Biochemist: The target is an FHA domain-containing protein from Trebouxiophyceae.

Target sequence: MEQENEPARANEVERGQQPQEEKPKGPDTIRLEAIAGPCTGSSYSKPGLQQLTVGRTRVSKLHIKDPSVSERHARISWNGEAWEVEDLGSSNGTLVNGSKLEGGGPAVTLKDGDVIQFGEESQLRVEITPVPNESVTVEEFLEAECHRLVQRLRGRAEQLANKLGADWAAEKAAMLACA

Starting minibinder: SIPELIKRFVALQLALTEMGEDIVQSLLGALREGRENPDKYARKIAKGLRELGVEIIELTPKNKDEIRYEFKLRYKGANYIARLTTYGSYIRRV

The predicted pose of the binder on its target:
């Protein structure tokens, strides 16, 4: 009756964007880097895709040249909120941060910095850069990205220092055994 | 000498981390100053973004309403629009 009353229209304006636009925006960006195994140093990124098959042959989107990786080993998928990984019944298994997934079992959520092992040796570090569902300030975006980049660099430095230390200890032990 | 190399490598990685933090803090400063003087600082902001590995596809001055500059960016496979306005800044995926 009264169309002069703005509070009702203000409430409708506050709710003007109804859930019919519930299509998620595109996924967070994801990149994988092989940090152990025969493909160490390789980088894997397929921007624009929300589902990435993992296997040892080139029919997979993430092609890991490692004989211990199954042809159809795993699937990395965006579920609308997060990236997740699912083992597809692989012969040698999939681990996330050392914990083995059940083959054909439920997918496991991935976080930035997680390490996935496919098969016996191939370990890949996950890099996820969030893409906000709504606008954020440029300052917030940059500070969050800075924090992620810092943590990635520190993690890589720690990993390399540990590896070099272990290699040196093994070489020293081998030299002493030959004496 | 291998333990010394490990220490030098860790120190280098930590120094690179600190340099990255300094670049971001300088960019945040330029963004704050750019809200008040956008023409003066637009090039500095663009340079800092490139140093962080952000590809600038297009930088467009705007003189309409509250928007002063619009950046079309690509970063790690995603495209973004960022805008510098009189009331602040924002970025979103496109």
């Amino acid at each position: 009756m009264e169309q002069e009353n703005e509070p009702a229209r203000a409430n409708e304006v506050e709710r003007g964007q109804q859930p019919q636009e519930e299509k998620p925006k595109g996924p967070d960006t994801i990149r994988l880097e092989a940090i152990a195994g025969p493909c160490t140093g390789s980088s894997y990124s397929k921007p624009g895709l929300q589902q990435l098959t993992v296997g040892r042959t080139r029919v997979s989107k993430l092609h890991i040249k490692d004989p211990s990786v199954s042809e159809r080993h795993a699937r990395i998928s965006w579920n609308g909120e997060a990236w997740e990984v699912e083992d597809l019944g692989s012969s040698n298994g999939t681990l996330v941060n050392g914990s083995k997934l059940e083959g054909g079992g439920p997918a496991v959520t991935l976080k930035d910095g997680d390490v996935i092992q496919f098969g016996e040796e191939s370990q890949l570090r996950v890099e996820i850069t969030p893409v906000p569902n709504e606008s954020v300030t440029v300052e917030e975006f940059l500070e969050a990205e800075c924090h992620r980049l810092v943590q990635r660099l520190r993690g890589r430095a720690e990993q390399l220092a540990n590896k070099l230390g272990a290699d040196w200890a093994a070489e020293k032990a081998a030299m002493l055994a030959c004496a | 000498s291998i333990p010394e190399l490990i220490k030098r490598f860790v120190a280098l990685q930590l120094a690179l981390t600190e340099m990255g933090e300094d670049i971001v803090q300088s960019l945040l400063g330029a963004l704050r100053e750019g809200r008040e003087n956008p023409d003066k600082y637009a090039r500095k902001i663009a340079k800092g973004l490139r140093e962080l590995g952000v590809e600038i596809i297009e930088l467009t001055p705007k003189n309409k309403d509250e928007i002063r500059y619009e950046f079309k960016l690509r970063y790690k496979g995603a495209n973004y629009i960022a805008r510098l306005t009189t009331y602040g800044s924002y970025i979103r995926r496109v």

Structural biologist: None of these binders has been made or tested; structures and outcomes alike are predictions.

Biochemist: What verdict would you give the binder substitutions isoleucine 6 to leucine and leucine 52 to glutamine?

Structural biologist: Unfavourable; predicted binding goes down. Ile6 lies against target Ala161 and Leu164, and Leu52 grazes target Leu142, but the variant cannot be placed reliably. Polar glutamine might disturb the binder's packing, though neither substitution is isolated.

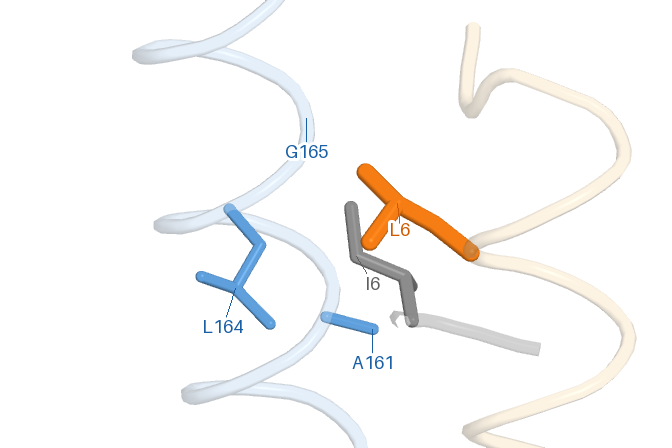
Isoleucine 6 to leucine near target Ala161 and Leu164, with the old side chain gray, the new orange and target residues blue. These views use one predicted model apiece and draw its polar contacts as dashes; some don't hold up in repeat predictions, and the text doesn't count them.

Biochemist: Should threonine 17 to isoleucine, glycine 20 to isoleucine and alanine 82 to methionine go into affinity maturation?

Structural biologist: Yes; predicted binding improves greatly. Ile17 keeps threonine's contact with target Val150 and adds Leu153 and Arg154. Ile20 reaches target Leu149, where glycine offers nothing, and Met82 settles against target Val138, which alanine only brushes. Together they probably cover more hydrophobic surface. This becomes the baseline.

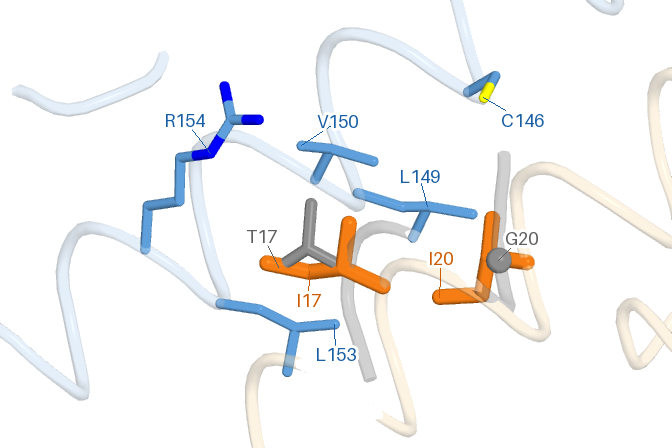
Threonine 17 and glycine 20 to isoleucine, beside target Leu149, Val150, Leu153 and Arg154.

Biochemist: True or false: valine 24 to isoleucine would boost affinity.

Structural biologist: False; predicted affinity stays about level. The extra carbon reaches target Leu142 while contact with Cys146 persists, but binder Ile2 leaves target Leu164. The baseline keeps valine.

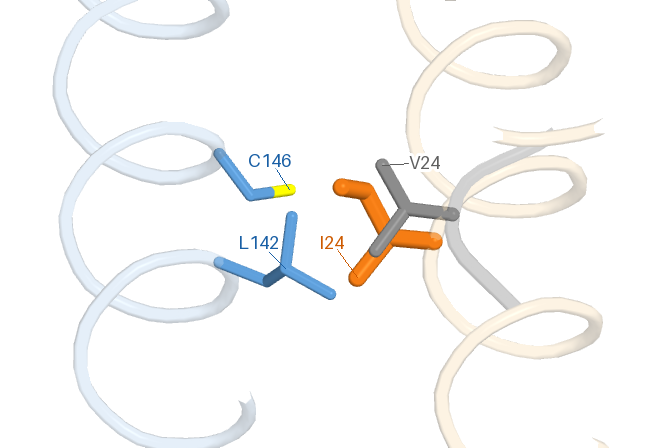
Valine 24 to isoleucine, beside target Leu142 and Cys146.

Biochemist: Lysine 76 to arginine: tighter, looser or the same?

Structural biologist: Much looser, as modelled. Lys76 touches target Thr29 and forms a salt bridge with Glu145, despite the target's positive Arg152 nearby. Arginine hardly meets Glu145, and the binder shifts. Its broader charged group may fit poorly here.

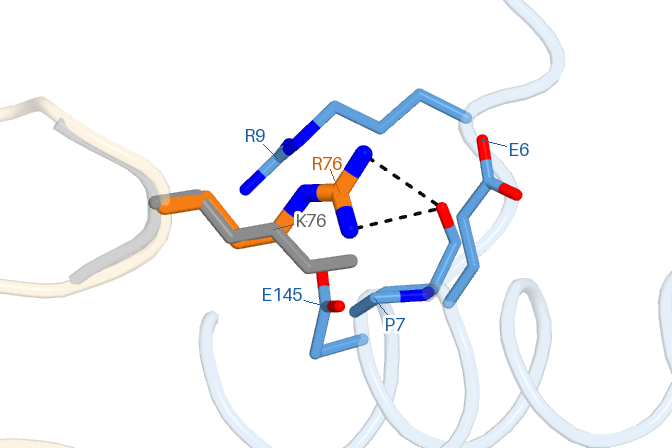
Lysine 76 to arginine near target Glu145, with the old binder overlaid on the new pose.

Biochemist: How would you judge arginine 92 to phenylalanine?

Structural biologist: Unfavourable; computed binding falls. Both residues rest against target Ser135, but the binder's neighbouring Arg93 loses hydrogen bonds to the target backbone at Gly26 and Pro132. The cost may therefore be indirect.

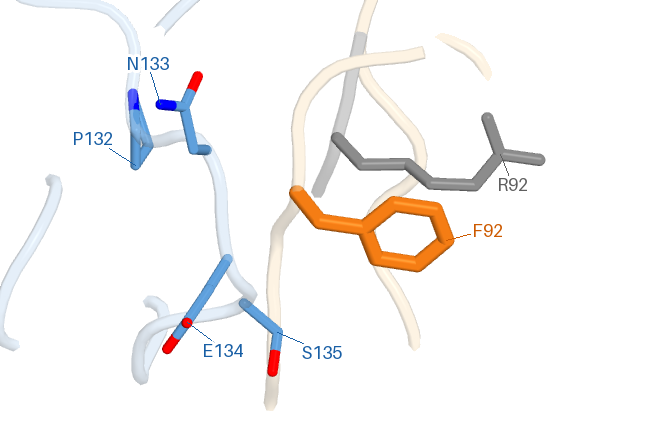
Arginine 92 to phenylalanine, beside target Pro132 and Ser135.

Biochemist: Should isoleucine 6 to proline, leucine 28 to aspartate and lysine 76 to isoleucine go forward?

Structural biologist: No; they are predicted to undermine binding badly. Pro6 still touches target Leu164 but may strain its helix. Asp28 largely loses leucine's contact with target Glu139, whose charge could repel it. Ile76 gains a backbone hydrogen bond to target Thr29 but forfeits the salt bridge. Any of these could contribute.

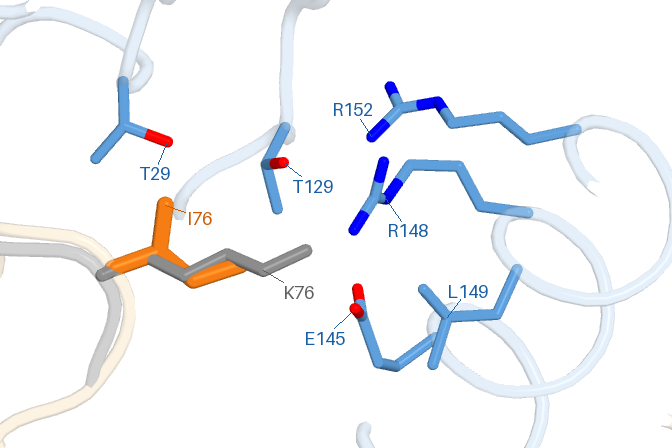
Lysine 76 to isoleucine, near target Thr29, Thr129 and Glu145.

Biochemist: True or false: isoleucine 17 to valine with lysine 76 to arginine would raise affinity.

Structural biologist: False; predicted affinity drops sharply. The shorter Val17 no longer reaches target Arg154. Arg76 hydrogen-bonds to target Thr129, but loses the salt bridge and approaches the target's positive Arg148. Arginine fares badly alone too, so valine need not be responsible.

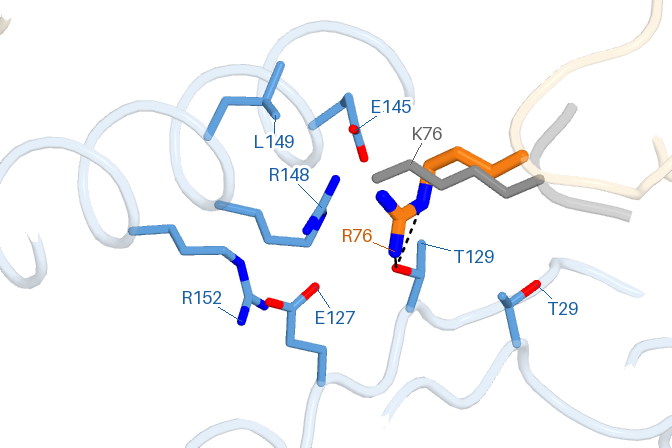
Lysine 76 to arginine, near target Thr129, Glu145 and Arg148.

Biochemist: Is binding tighter, looser or the same with isoleucine 6 to glycine?

Structural biologist: About the same, by prediction, so the baseline stays. Contact with target Leu164 fades, and binder Ile2 and Phe9 also lose contacts. This end of the helix apparently contributes little.

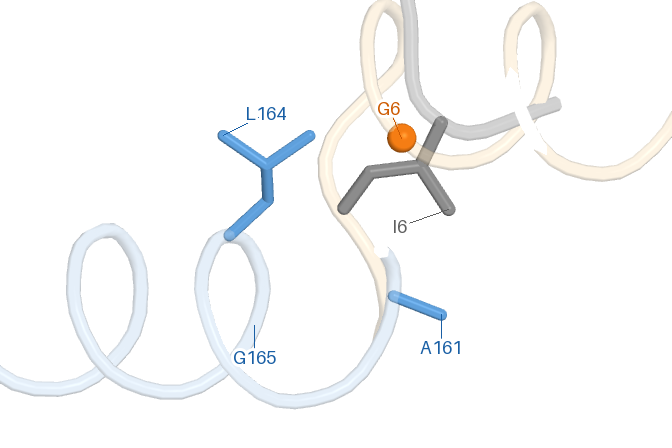
Isoleucine 6 to glycine, near target Ala161 and Leu164.

Biochemist: What is your verdict on alanine 30 to methionine with serine 89 to alanine?

Structural biologist: Favourable; predicted binding goes up, giving a new baseline. Met30 makes no lasting target contact, and Ala89 holds target Val138 as serine does, through packing and a backbone hydrogen bond. The hydroxyl seems dispensable, but the contacts do not clearly explain the gain.

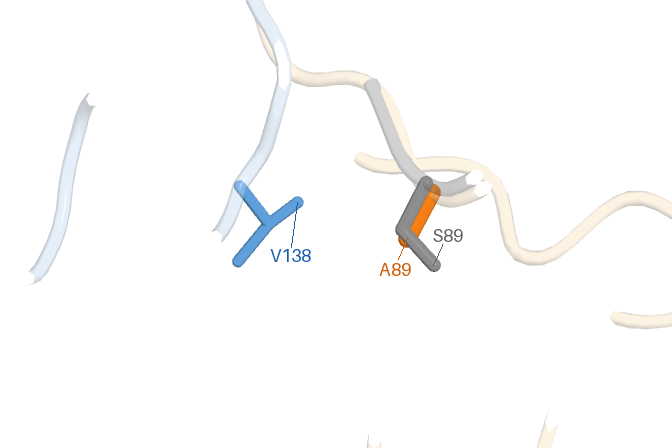
Serine 89 to alanine beside target Val138, with the old binder overlaid on the new pose.

Biochemist: Should alanine 78 to glycine and tyrosine 90 to isoleucine be adopted?

Structural biologist: No; modelled binding suffers greatly. Gly78 loses alanine's contact with target Val131, and Ile90 only skims target Thr137, where tyrosine sits closely. Both strands give up packing, and either loss could matter.

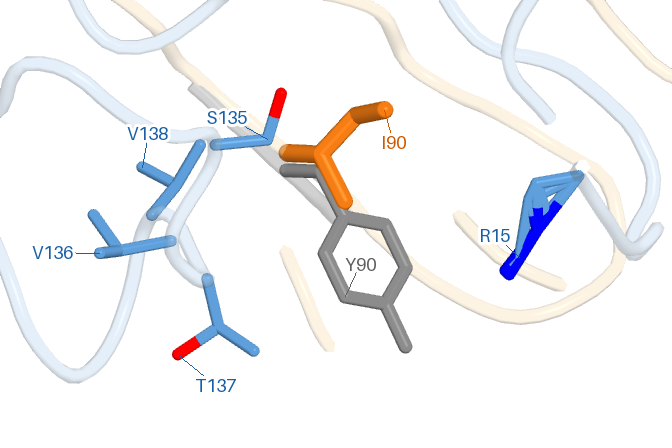
Tyrosine 90 to isoleucine, near target Val136, Thr137 and Val138.

Biochemist: True or false: isoleucine 17 to tyrosine with leucine 49 to glutamate would improve affinity.

Structural biologist: False; expected affinity falls steeply, and no dependable bound arrangement emerges. Tyrosine may be too bulky for isoleucine's place against target Val150, Leu153 and Arg154, while Glu49 puts charge where leucine lies near target Leu142. This round cannot separate the two.

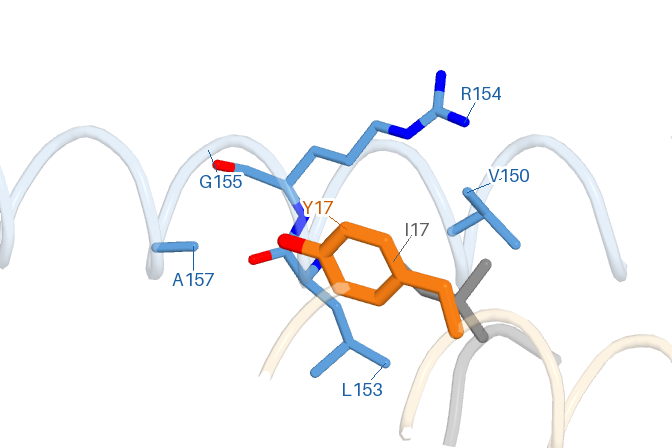
Isoleucine 17 to tyrosine, near target Val150, Leu153 and Arg154.

Biochemist: Tighter, looser or the same for isoleucine 91 to histidine?

Structural biologist: Far looser, in the prediction. Ile91 pairs backbone to backbone with target Val136 and nestles among Val136, Val138 and Phe141. Histidine keeps those neighbours and a hydrogen bond, but the backbone pairing goes and the binder moves. A polar ring probably suits this hydrophobic patch poorly.

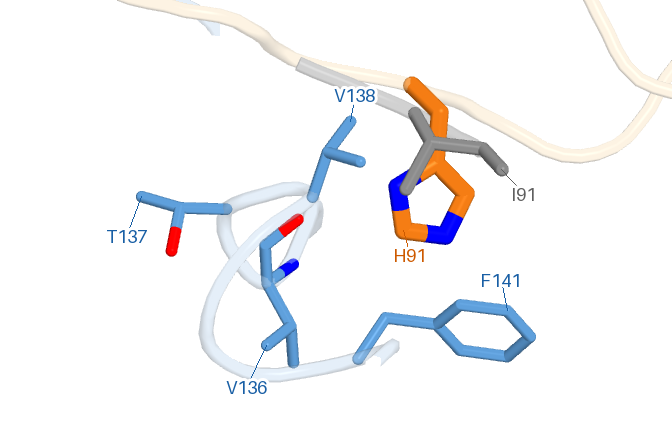
Isoleucine 91 to histidine among target Val136, Val138 and Phe141, with the old binder overlaid on the new pose.

Biochemist: How do you rate leucine 14 to phenylalanine with alanine 78 to valine?

Structural biologist: Very unfavourable; predicted binding drops markedly. Neither residue at 14 steadily touches the target, and Val78 still meets target Val131. Binder Arg93 loses its hydrogen bond to target Asn133, but the contacts leave so large a drop unexplained.

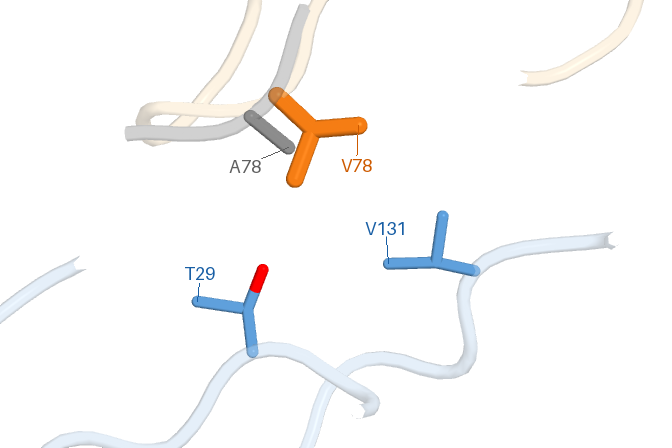
Alanine 78 to valine, near target Thr29 and Val131.

Biochemist: Should valine 94 to alanine be carried forward?

Structural biologist: Yes; it is predicted to boost binding and joins the baseline. Neither side chain at the binder's tip makes steady target contact, and binder Arg93 loses some packing against target Asn133, so the interface offers no clear reason.

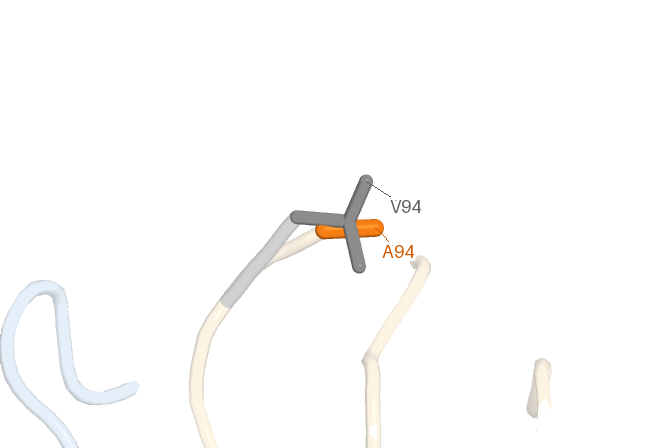
Valine 94 to alanine, with no target residue close enough to draw.

Biochemist: True or false: leucine 28 to phenylalanine with leucine 31 to glycine would increase affinity.

Structural biologist: False; computed affinity is much lower. Phe28 retains contact with target Glu139 and Glu143, but Gly31 gives up target Val138 and Glu139. Glycine may both uncover that surface and loosen the helix, though phenylalanine could share the blame.

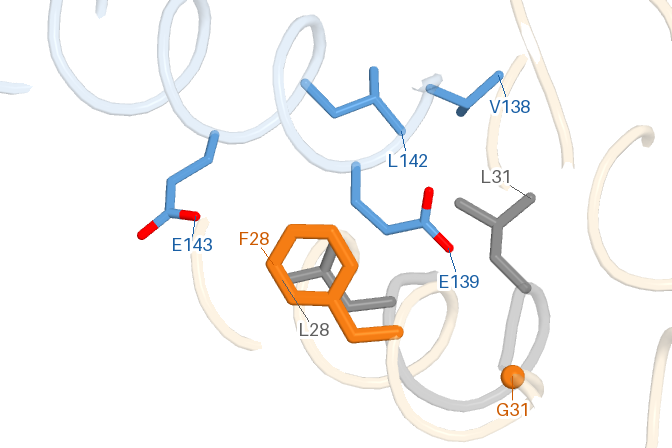
Leucine 28 to phenylalanine and leucine 31 to glycine, near target Val138, Glu139 and Glu143.

Biochemist: Isoleucine 6 to valine, leucine 31 to lysine and alanine 89 to valine: tighter, looser or the same?

Structural biologist: Much looser is the prediction. Val6 and Val89 keep their positions' contacts. However, binder Lys31 and Met82 both lose target Val138, and Ile91 loses packing against target Val136. The combination seems to disrupt this hydrophobic cluster.

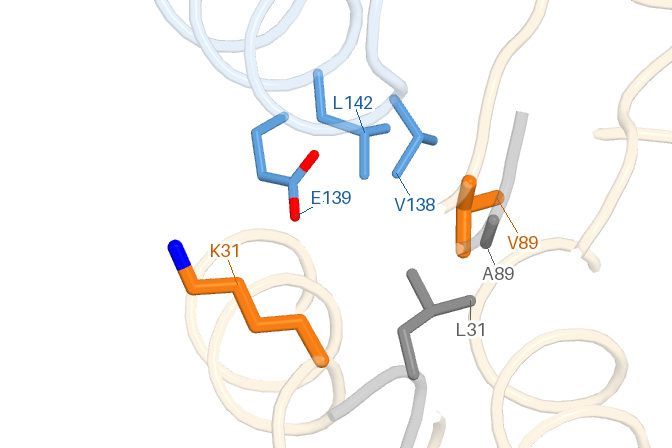
Alanine 89 to valine and leucine 31 to lysine, near target Val138 and Glu139.

Biochemist: What verdict does tyrosine 80 to phenylalanine get?

Structural biologist: Neutral; predicted binding is essentially flat. Either ring lies against target Val131 and Phe141, suggesting the hydroxyl adds little. The baseline keeps tyrosine.

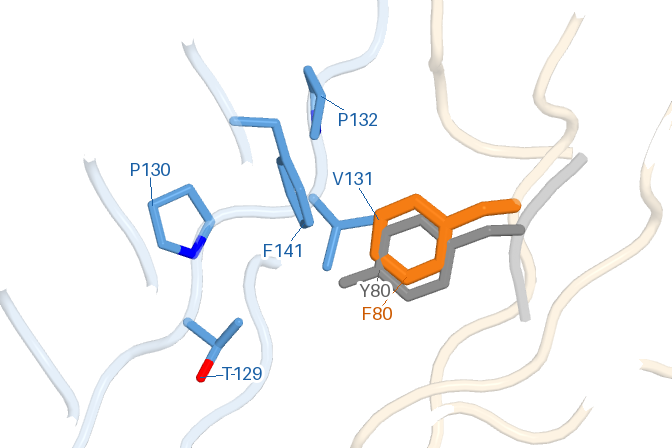
Tyrosine 80 to phenylalanine, beside target Val131 and Phe141.

Biochemist: Should alanine 78 to glutamine go into affinity maturation?

Structural biologist: Optional; modelled binding seems unaffected, and the baseline stands. Glutamine preserves contact with target Val131, while binder Lys76 gains a hydrogen bond to target Thr129. There appears to be room for a longer, flexible side chain.

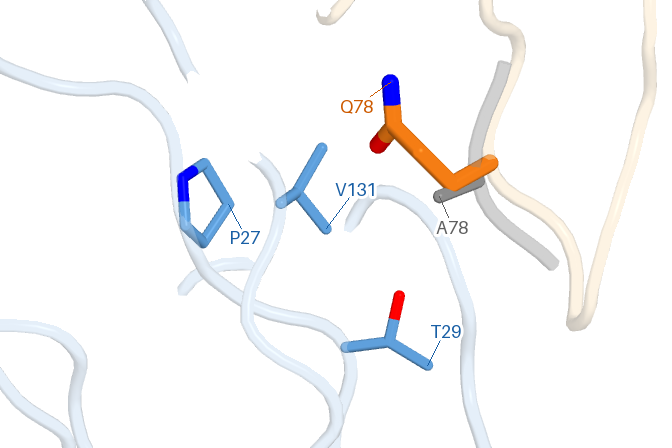
Alanine 78 to glutamine, near target Pro27, Thr29 and Val131.

Biochemist: Which design comes out best overall?

Structural biologist: The one combining threonine 17 to isoleucine, glycine 20 to isoleucine, alanine 30 to methionine, alanine 82 to methionine, serine 89 to alanine and valine 94 to alanine. It is predicted to bind far better than the start, with a confidently modelled interface.

Its sequence: SIPELIKRFVALQLALIEMIEDIVQSLLGMLREGRENPDKYARKIAKGLRELGVEIIELTPKNKDEIRYEFKLRYKGANYIMRLTTYGAYIRRA

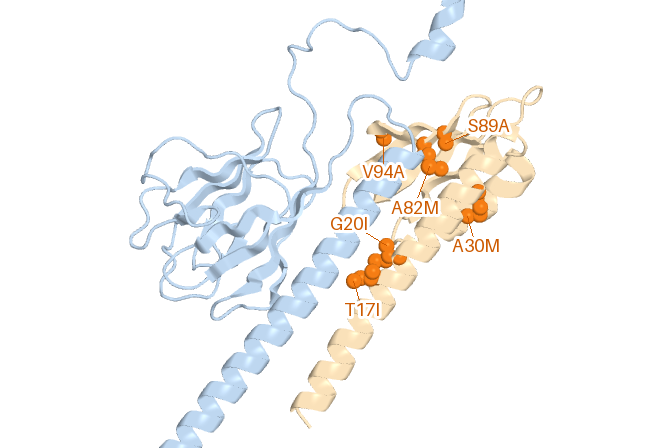
The whole final complex, with the target pale blue, the binder pale orange and side chains that differ from the start as orange spheres.

Biochemist: So what does this target want from a binder?

Structural biologist: The predictions favour hydrophobic coverage of the target's helix. Binder Ile17 and Ile20 cover target Leu149, Val150 and Leu153, while binder Leu31, Met82 and Ile91 surround target Val138. Binder positions 89 and 91 pair their backbones with target Val138 and Val136, and an aromatic ring at 80 meets target Val131 and Phe141. Among polar contacts, they favour lysine at 76 for the salt bridge to target Glu145, and Arg93 hydrogen-bonding to the target's loops.

They disfavour arginine at 76, histidine at 91 and phenylalanine at 92, each tried alone. Combinations that put charge in place of leucines 28, 31 or 49, or glycine at 31 or 78, also fare poorly, though individual blame there is uncertain.